# Side-chain changes in a minibinder against a CoA-binding protein

The target was a CoA-binding protein from Acidimicrobiales.

Target sequence: MNTFGKFPGGRDVPDIATIERFLAEPHIGFIGASRNPREFANGVYRHLRDDGRILHPVHPEADEIEADPCVATVADLPDTVRAVLVMLDAERARDVVDQCIDRGIDIIWLHRGAGAGAVSPDAIAACRAAGVAVVDGACPMMFAEPVGWFHRVHRRLAGRRFVPVPN

Starting binder sequence: DKKLKKLIEEAKNEKNLKKLVKIFKKIKDEIVKLLKKGEKDIEAIEEAVFLFINIYEDYKKALDAGDKKEAKEIEKLIKDLEKILEDLA

Backbone model:
């Protein structure tokens, strides 16, 4: 099975249909970007925005992220936001997922952070119990057009060991 | 690899462009070393390469057209890594 919902310790290819559904959303809540534009998440943020999406950063302390106004919590996201990308360590993911469910978010992308390494099984289970679609892991840069040279290479390397890539 | 992650953190916070280029050279060397050893920490390599690309793009946008020596050094490092990684793939 090529869907991502196997836990714990499993690593599977993300469900392409769910990924495409996420990336088609015009409004995306973005959790995990920081005031330091050199963070990996900030590059993902800019990439998604540059393709015309409206991003809504969530940060508990910052007034702005990447020159866009922040809201402090998921509860403060405008009703137009139906999709949220979470670029946090796995131990923080469950609380954020609960906030997203309470806010009425329809689809969540849980990125596997380099520091965390693992997806939270509890967060995935909560999404499923609430009928919320979830992308379990993978880097959005591998799928969000235009895909740069490194992420094309990354997909080939991952496909040889872990992941049949879309192309 | 703790050394690669430490270098990435240094680069995220270094504001002096000449020092930043030196850190990037160390990062490239560490990536090559890890690849020769058969290390497969793709996520750390992804973070490092994406950082190179994003910093290069920032400096390219910010620099006067006539002052791009350090940006060209960063671009060369990116191209070297691209070739090495494509040869592996």
């Amino acid at each position: 099975m090529n869907t991502f919902g196997k836990f714990p310790g499993g690593r599977d290819v993300p469900d392409i249909a769910t990924i495409e559904r996420f990336l088609a959303e015009p409004h995306i809540g973005f959790i995990g970007a920081s005031r330091n534009p050199r963070e990996f998440a900030n590059g993902v943020y800019r990439h998604l925005r540059d393709d015309g999406r409206i991003l809504h950063p969530v940060h508990p302390e910052a007034d702005e992220i990447e020159a866009d106004p922040c809201v402090a919590t998921v509860a403060d996201l405008p009703d137009t936001v139906r999709a949220v990308l979470v670029m946090l360590d796995a131990e923080r993911a469950r609380d954020v997922v609960d906030q997203c469910i309470d806010r009425g978010i329809d689809i969540i992308w849980l990125h596997r952070g380099a520091g965390a390494g693992a997806v939270s099984p509890d967060a995935i289970a909560a999404c499923r119990a609430a009928g919320v679609a979830v992308v379990d892991g993978a880097c959005p840069m591998m799928f969000a057009e235009p895909v740069g040279w490194f992420h094309r290479v990354h997909r080939r390397l991952a496909g040889r060991r872990f992941v049949p890539v879309p192309n | 690899d703790k050394k690669l992650k430490k270098l990435i953190e240094e680069a995220k916070n270094e504001k002096n462009l000449k020092k930043l280029v030196k850190i990037f050279k160390k990062i490239k060397d560490e990536i090559v070393k890890l690849l020769k050893k058969g290390e497969k920490d793709i996520e750390a390599i992804e973070e490092a390469v994406f950082l190179f690309i994003n910093i290069y793009e920032d400096y390219k946008k910010a620099l006067d057209a006539g002052d791009k020596k350090e940006a060209k050094e960063i671009e060369k490092l990116i191209k070297d890594l691209e070739k090495i990684l494509e040869d592996l793939a």

Every structure and outcome here reflects a computed view of the interface, not a laboratory measurement.

## 1. E46→D and E86→F

Together, E46→D and E86→F were predicted to make the design bind far worse. Binder E46 had rested against target F40 and F150 and hydrogen-bonded to H151, while binder E86 had touched target V153. The variant could not be placed reliably. The shorter aspartate may have fallen short of the histidine, but either change could have been responsible.

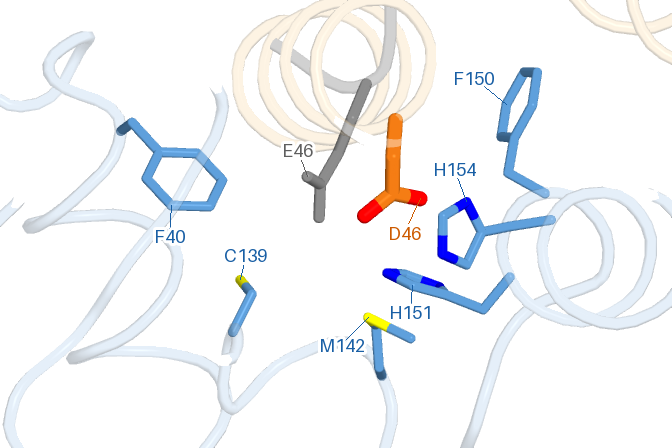
Binder E46→D, with the old side chain gray, the new one orange, and target residues including F40, F150 and H151 blue. Each close-up shows one of several predicted models, with close polar atoms joined by dashes; some don't hold up in repeat predictions, and the text doesn't count them.

## 2. L88→I

L88→I was classed as roughly neutral for predicted affinity. Binder L88, in helix 4, had only grazed target L157 and R160, and isoleucine still brushed R160. So marginal a contact probably left little to gain or lose. The starting design remained the current lead.

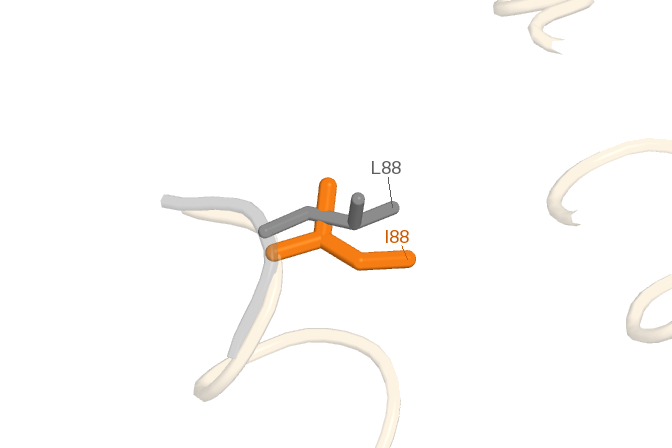
Binder L88→I, with no target residue close enough to draw.

## 3. E82→M

With E82→M, predicted affinity fell far below that of the current lead. Binder E82, in helix 4, had lain against target W149, and methionine yielded no dependable complex. A hydrophobic side chain can look attractive beside tryptophan, but this position may have needed a charged tip.

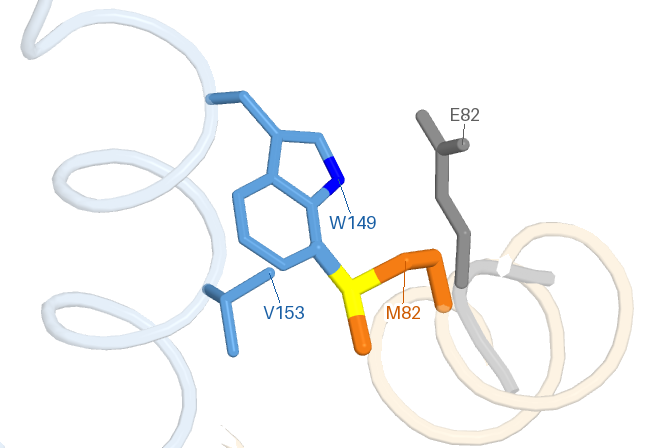
Binder E82→M beside target W149 and V153.

## 4. I42→H

As for I42→H, modelled binding suffered severely. Binder I42, in helix 3, had packed against target H154, and the variant's placement was uncertain. A polar, flat ring was presumably a poor substitute for a branched hydrocarbon there.

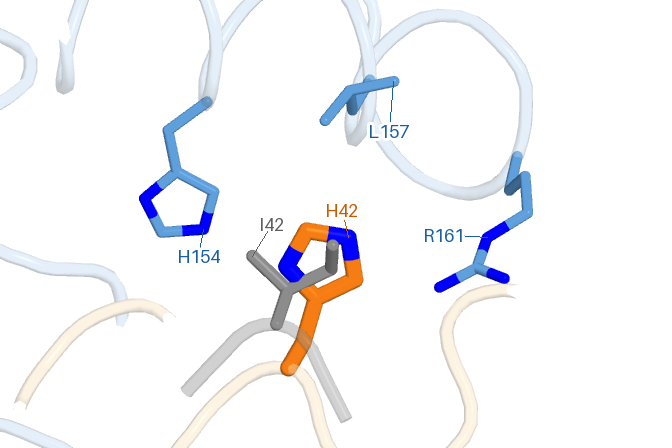
Binder I42→H, overlaid on the earlier design's pose, near target H154, L157 and R161.

## 5. E82→R

E82→R was predicted to make the design bind better, and this variant became the current lead. Arginine kept the contact with target W149 despite lying near the positively charged target R152. Elsewhere, binder N13 gained a hydrogen bond to target N36.

Arginine can lie along an aromatic ring while keeping its tip hydrated. Taken with the glutamate and methionine results, this suggested a preference for a long, charged side chain, though the contacts did not settle why arginine did best.

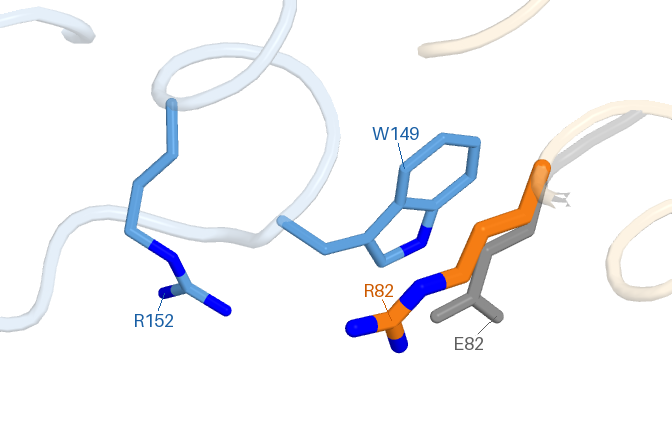
Binder E82→R beside target W149 and R152.

## 6. I53→Y

I53→Y was classed as strongly affinity-reducing in the prediction. Binder I53, in helix 3, had also leaned on target W149. No reliable arrangement emerged with tyrosine, whose larger ring may have fitted poorly beside the tryptophan.

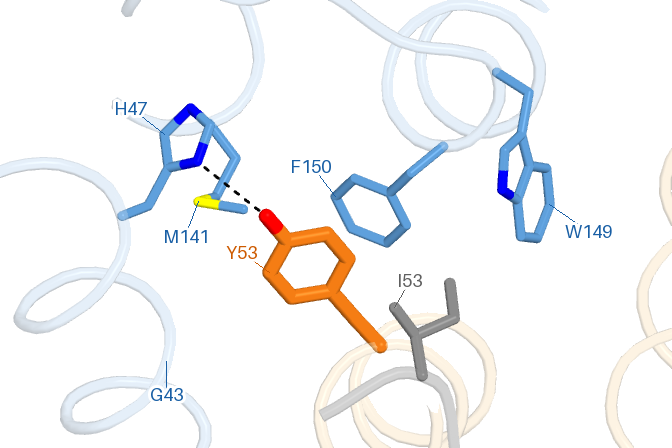
Binder I53→Y near target residues including M141, W149 and F150.

## 7. A65→P

With A65→P, computed affinity dropped sharply relative to the current lead. Binder A65 sat in a loop with no consistent target contact, yet the variant had no trustworthy placement. Proline restricts the backbone, so it may have disturbed how the neighbouring helices were held.

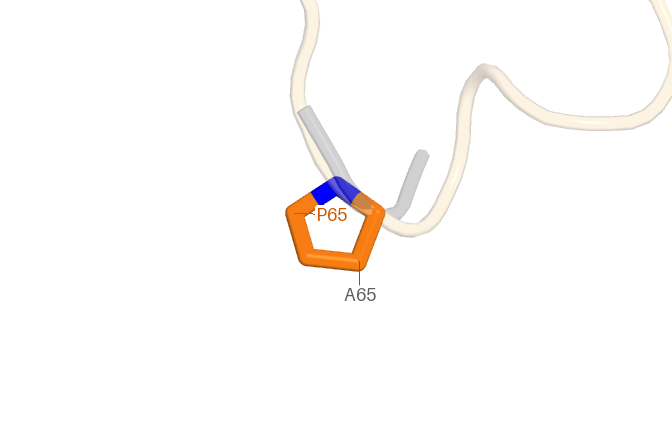
Binder A65→P, overlaid on the earlier design's pose, with no target residue within drawing distance.

## 8. E43→Y and F50→M

For E43→Y with F50→M, predicted binding improved, and both helix 3 changes entered the current lead. Binder E43 had touched target A114, whereas tyrosine lay against target R112, a pairing that can favor an aromatic ring. Binder M50 kept the phenylalanine's contacts with target F40 and H151 but lost those with G43 and M141. Binder I42 also gained contact with target F150. Neither change was tried alone, so the credit could not be divided.

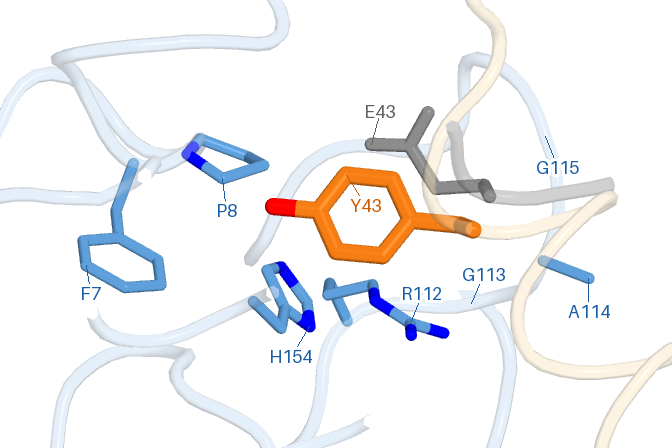
Binder E43→Y among target residues including R112, G113, A114 and H154.

## 9. I53→Y on the new lead

Tried again, I53→Y was predicted to make the design bind worse. This time tyrosine both packed against target W149 and hydrogen-bonded to it. Binder M50 gained target G43 and M141 but lost H151, and binder N54 bonded to the backbone of target R38. Binder E9 and E47 no longer sat near the like-charged target E39.

Much of that looked favorable, so the contacts did not readily explain the loss. In both backgrounds, the smaller isoleucine was preferred.

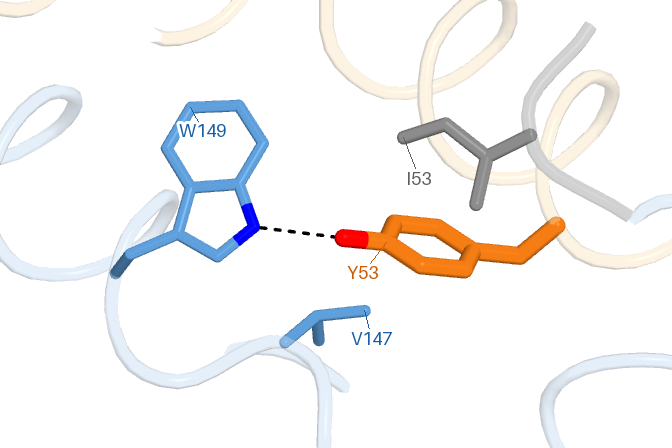
Binder I53→Y beside target V147 and W149.

## 10. K12→D and E46→F

The pair K12→D and E46→F was classed as greatly reducing predicted affinity. Binder K12, in helix 1, had packed against target R38 and E39 and formed a salt bridge with the latter. Binder E46 had hydrogen-bonded to target H151 amid aromatic rings.

The variant gave no convincing complex. Aspartate would be expected to repel target E39, and phenylalanine could not supply the hydrogen bond, but their separate costs remained unknown.

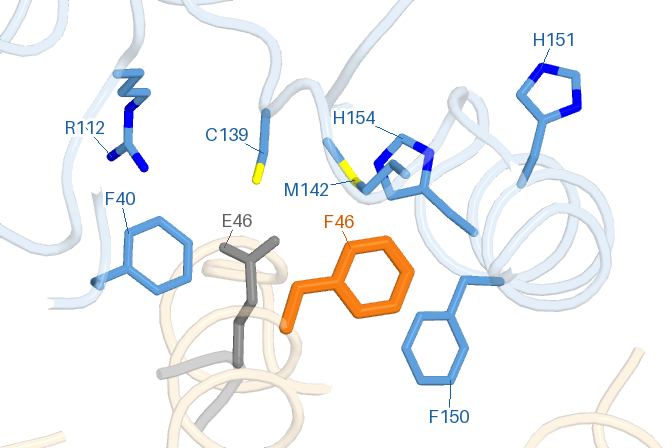
Binder E46→F among target residues including F40, F150 and H151.

## 11. I55→Y

With I55→Y, expected affinity was far lower than for the current lead. Binder I55, in helix 3, had rested on target R38, and the variant could not be positioned with confidence. The added bulk may have crowded this arginine, which in the starting design also hydrogen-bonded to the backbone of binder A11 and E14.

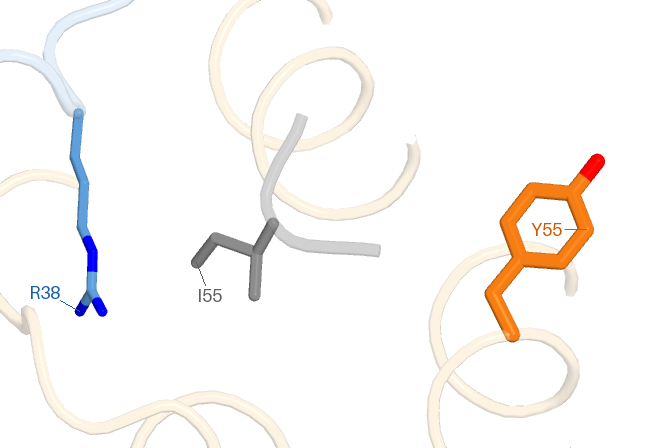
Binder I55→Y, overlaid on the earlier design's pose, beside target R38.

## 12. L85→I

In the case of L85→I, modelled binding suffered badly. Both side chains packed from helix 4 against target W149 and F150. Among the shifts elsewhere, binder K12 lost its packing against target R38, while binder M50 gained target G43 and M141. These contacts hardly accounted for so large a loss. Isoleucine branches nearer the backbone, which may have altered the helix's fit.

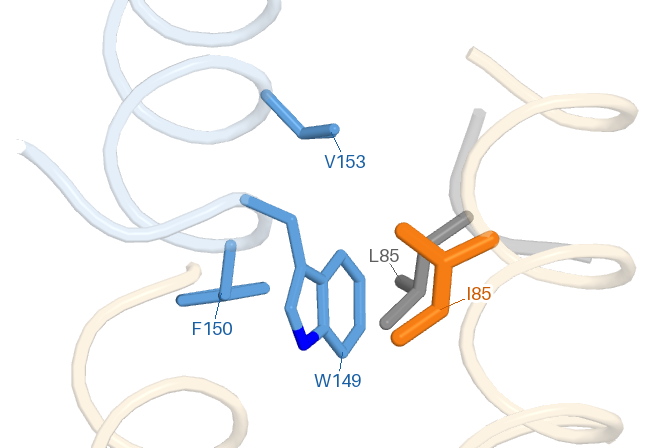
Binder L85→I beside target W149, F150 and V153.

## 13. D41→Q

D41→Q was predicted to make the design bind much worse. Binder D41, in the loop just before helix 3, had only skimmed target G115, and glutamine left the complex poorly defined. Aspartate often stabilizes the start of a helix, so the cost may have arisen within the binder itself.

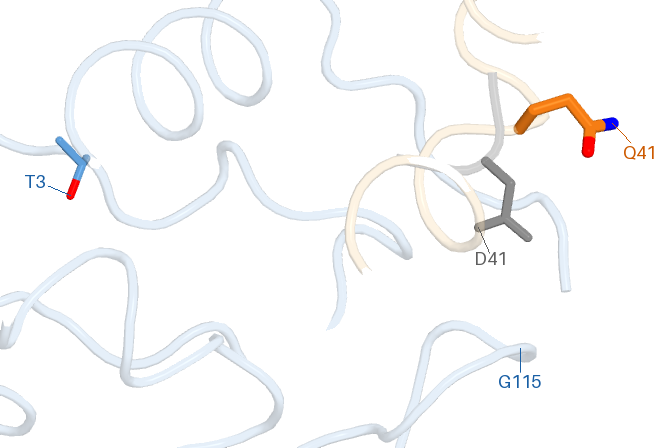
Binder D41→Q near target T3 and G115.

## 14. Y43→D and E46→P

The prediction classed Y43→D with E46→P as strongly affinity-reducing. The changes removed the binder's ring against target R112 and its hydrogen-bonding partner for target H151, and no credible placement remained. Proline could also have distorted helix 3, although its effect was not isolated.

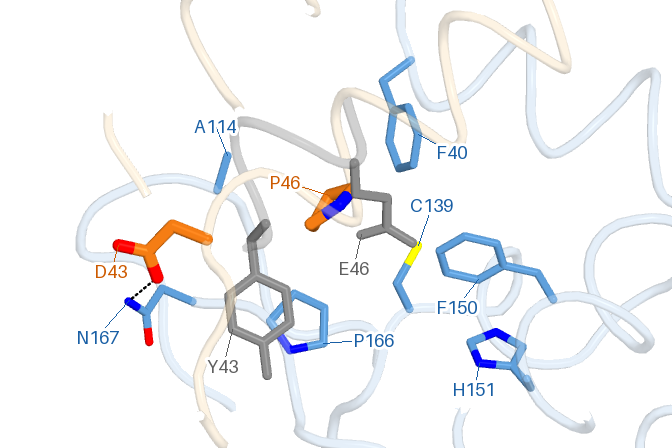
Binder Y43→D and E46→P near target residues including F40, A114, F150 and H151.

## 15. I78→G

With I78→G, predicted affinity decreased relative to the current lead. Binder I78 had lightly touched target W149, whereas glycine made no lasting contact. Binder E46 gained contact with target C139, but this did not compensate. Glycine probably loosened helix 4 as well as removing a little hydrophobic surface.

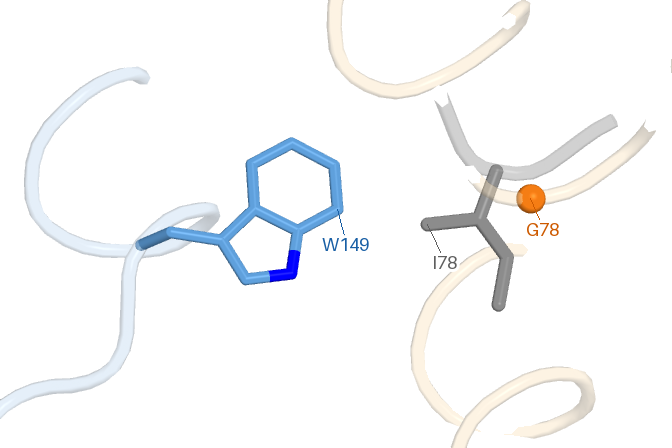
Binder I78→G beside target W149.

## 16. K40→Y

As for K40→Y, predicted binding improved, and the change was kept. Binder K40, in a loop, had lacked a stable partner on the target, but tyrosine settled against target T3. Binder D41 gained a hydrogen bond to the backbone of target G115, binder Y43 reached target G113, and binder K12 regained a backbone hydrogen bond with target N36. The ring may have anchored this edge of the interface and steadied its neighbours.

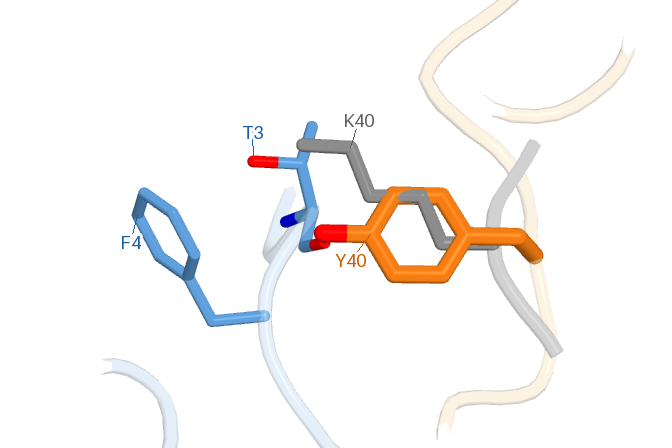
Binder K40→Y beside target T3 and F4.

## The resulting design and what the target favored

The best design carried K40→Y, E43→Y, F50→M and E82→R. It was predicted to bind far better than the starting design, with a confidently modelled interface.

Final binder sequence: DKKLKKLIEEAKNEKNLKKLVKIFKKIKDEIVKLLKKGEYDIYAIEEAVMLFINIYEDYKKALDAGDKKEAKEIEKLIKDLRKILEDLA

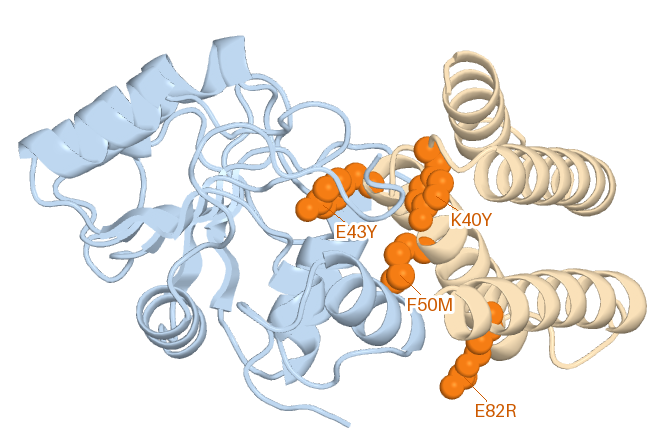
The whole final complex, with the target pale blue, the binder pale orange and the side chains that differ from the start as orange spheres.

The predictions favored closely fitted aliphatic side chains around target W149, F150 and H154, notably binder I42, I53, I78 and L85. At binder position 82, also beside target W149, they preferred arginine to glutamate, and either to methionine. Binder E46 and M50 met target F40 and H151. Keeping that glutamate and its hydrogen bond looked prudent, though it was only ever replaced alongside another change.

Along the target's loops, the predictions favored binder I55 against target R38 and binder Y40 against target T3, with aspartate retained at binder position 41. Support for binder K12 opposite target E39, and for binder Y43 and M50, came only from paired changes.

The predictions argued against tyrosine at binder positions 53 and 55, histidine at 42, proline at 65 and glycine at 78. Even swapping leucine for isoleucine, tolerated at the peripheral position 88, was heavily disfavored at 85, where the side chain met the target's aromatic rings.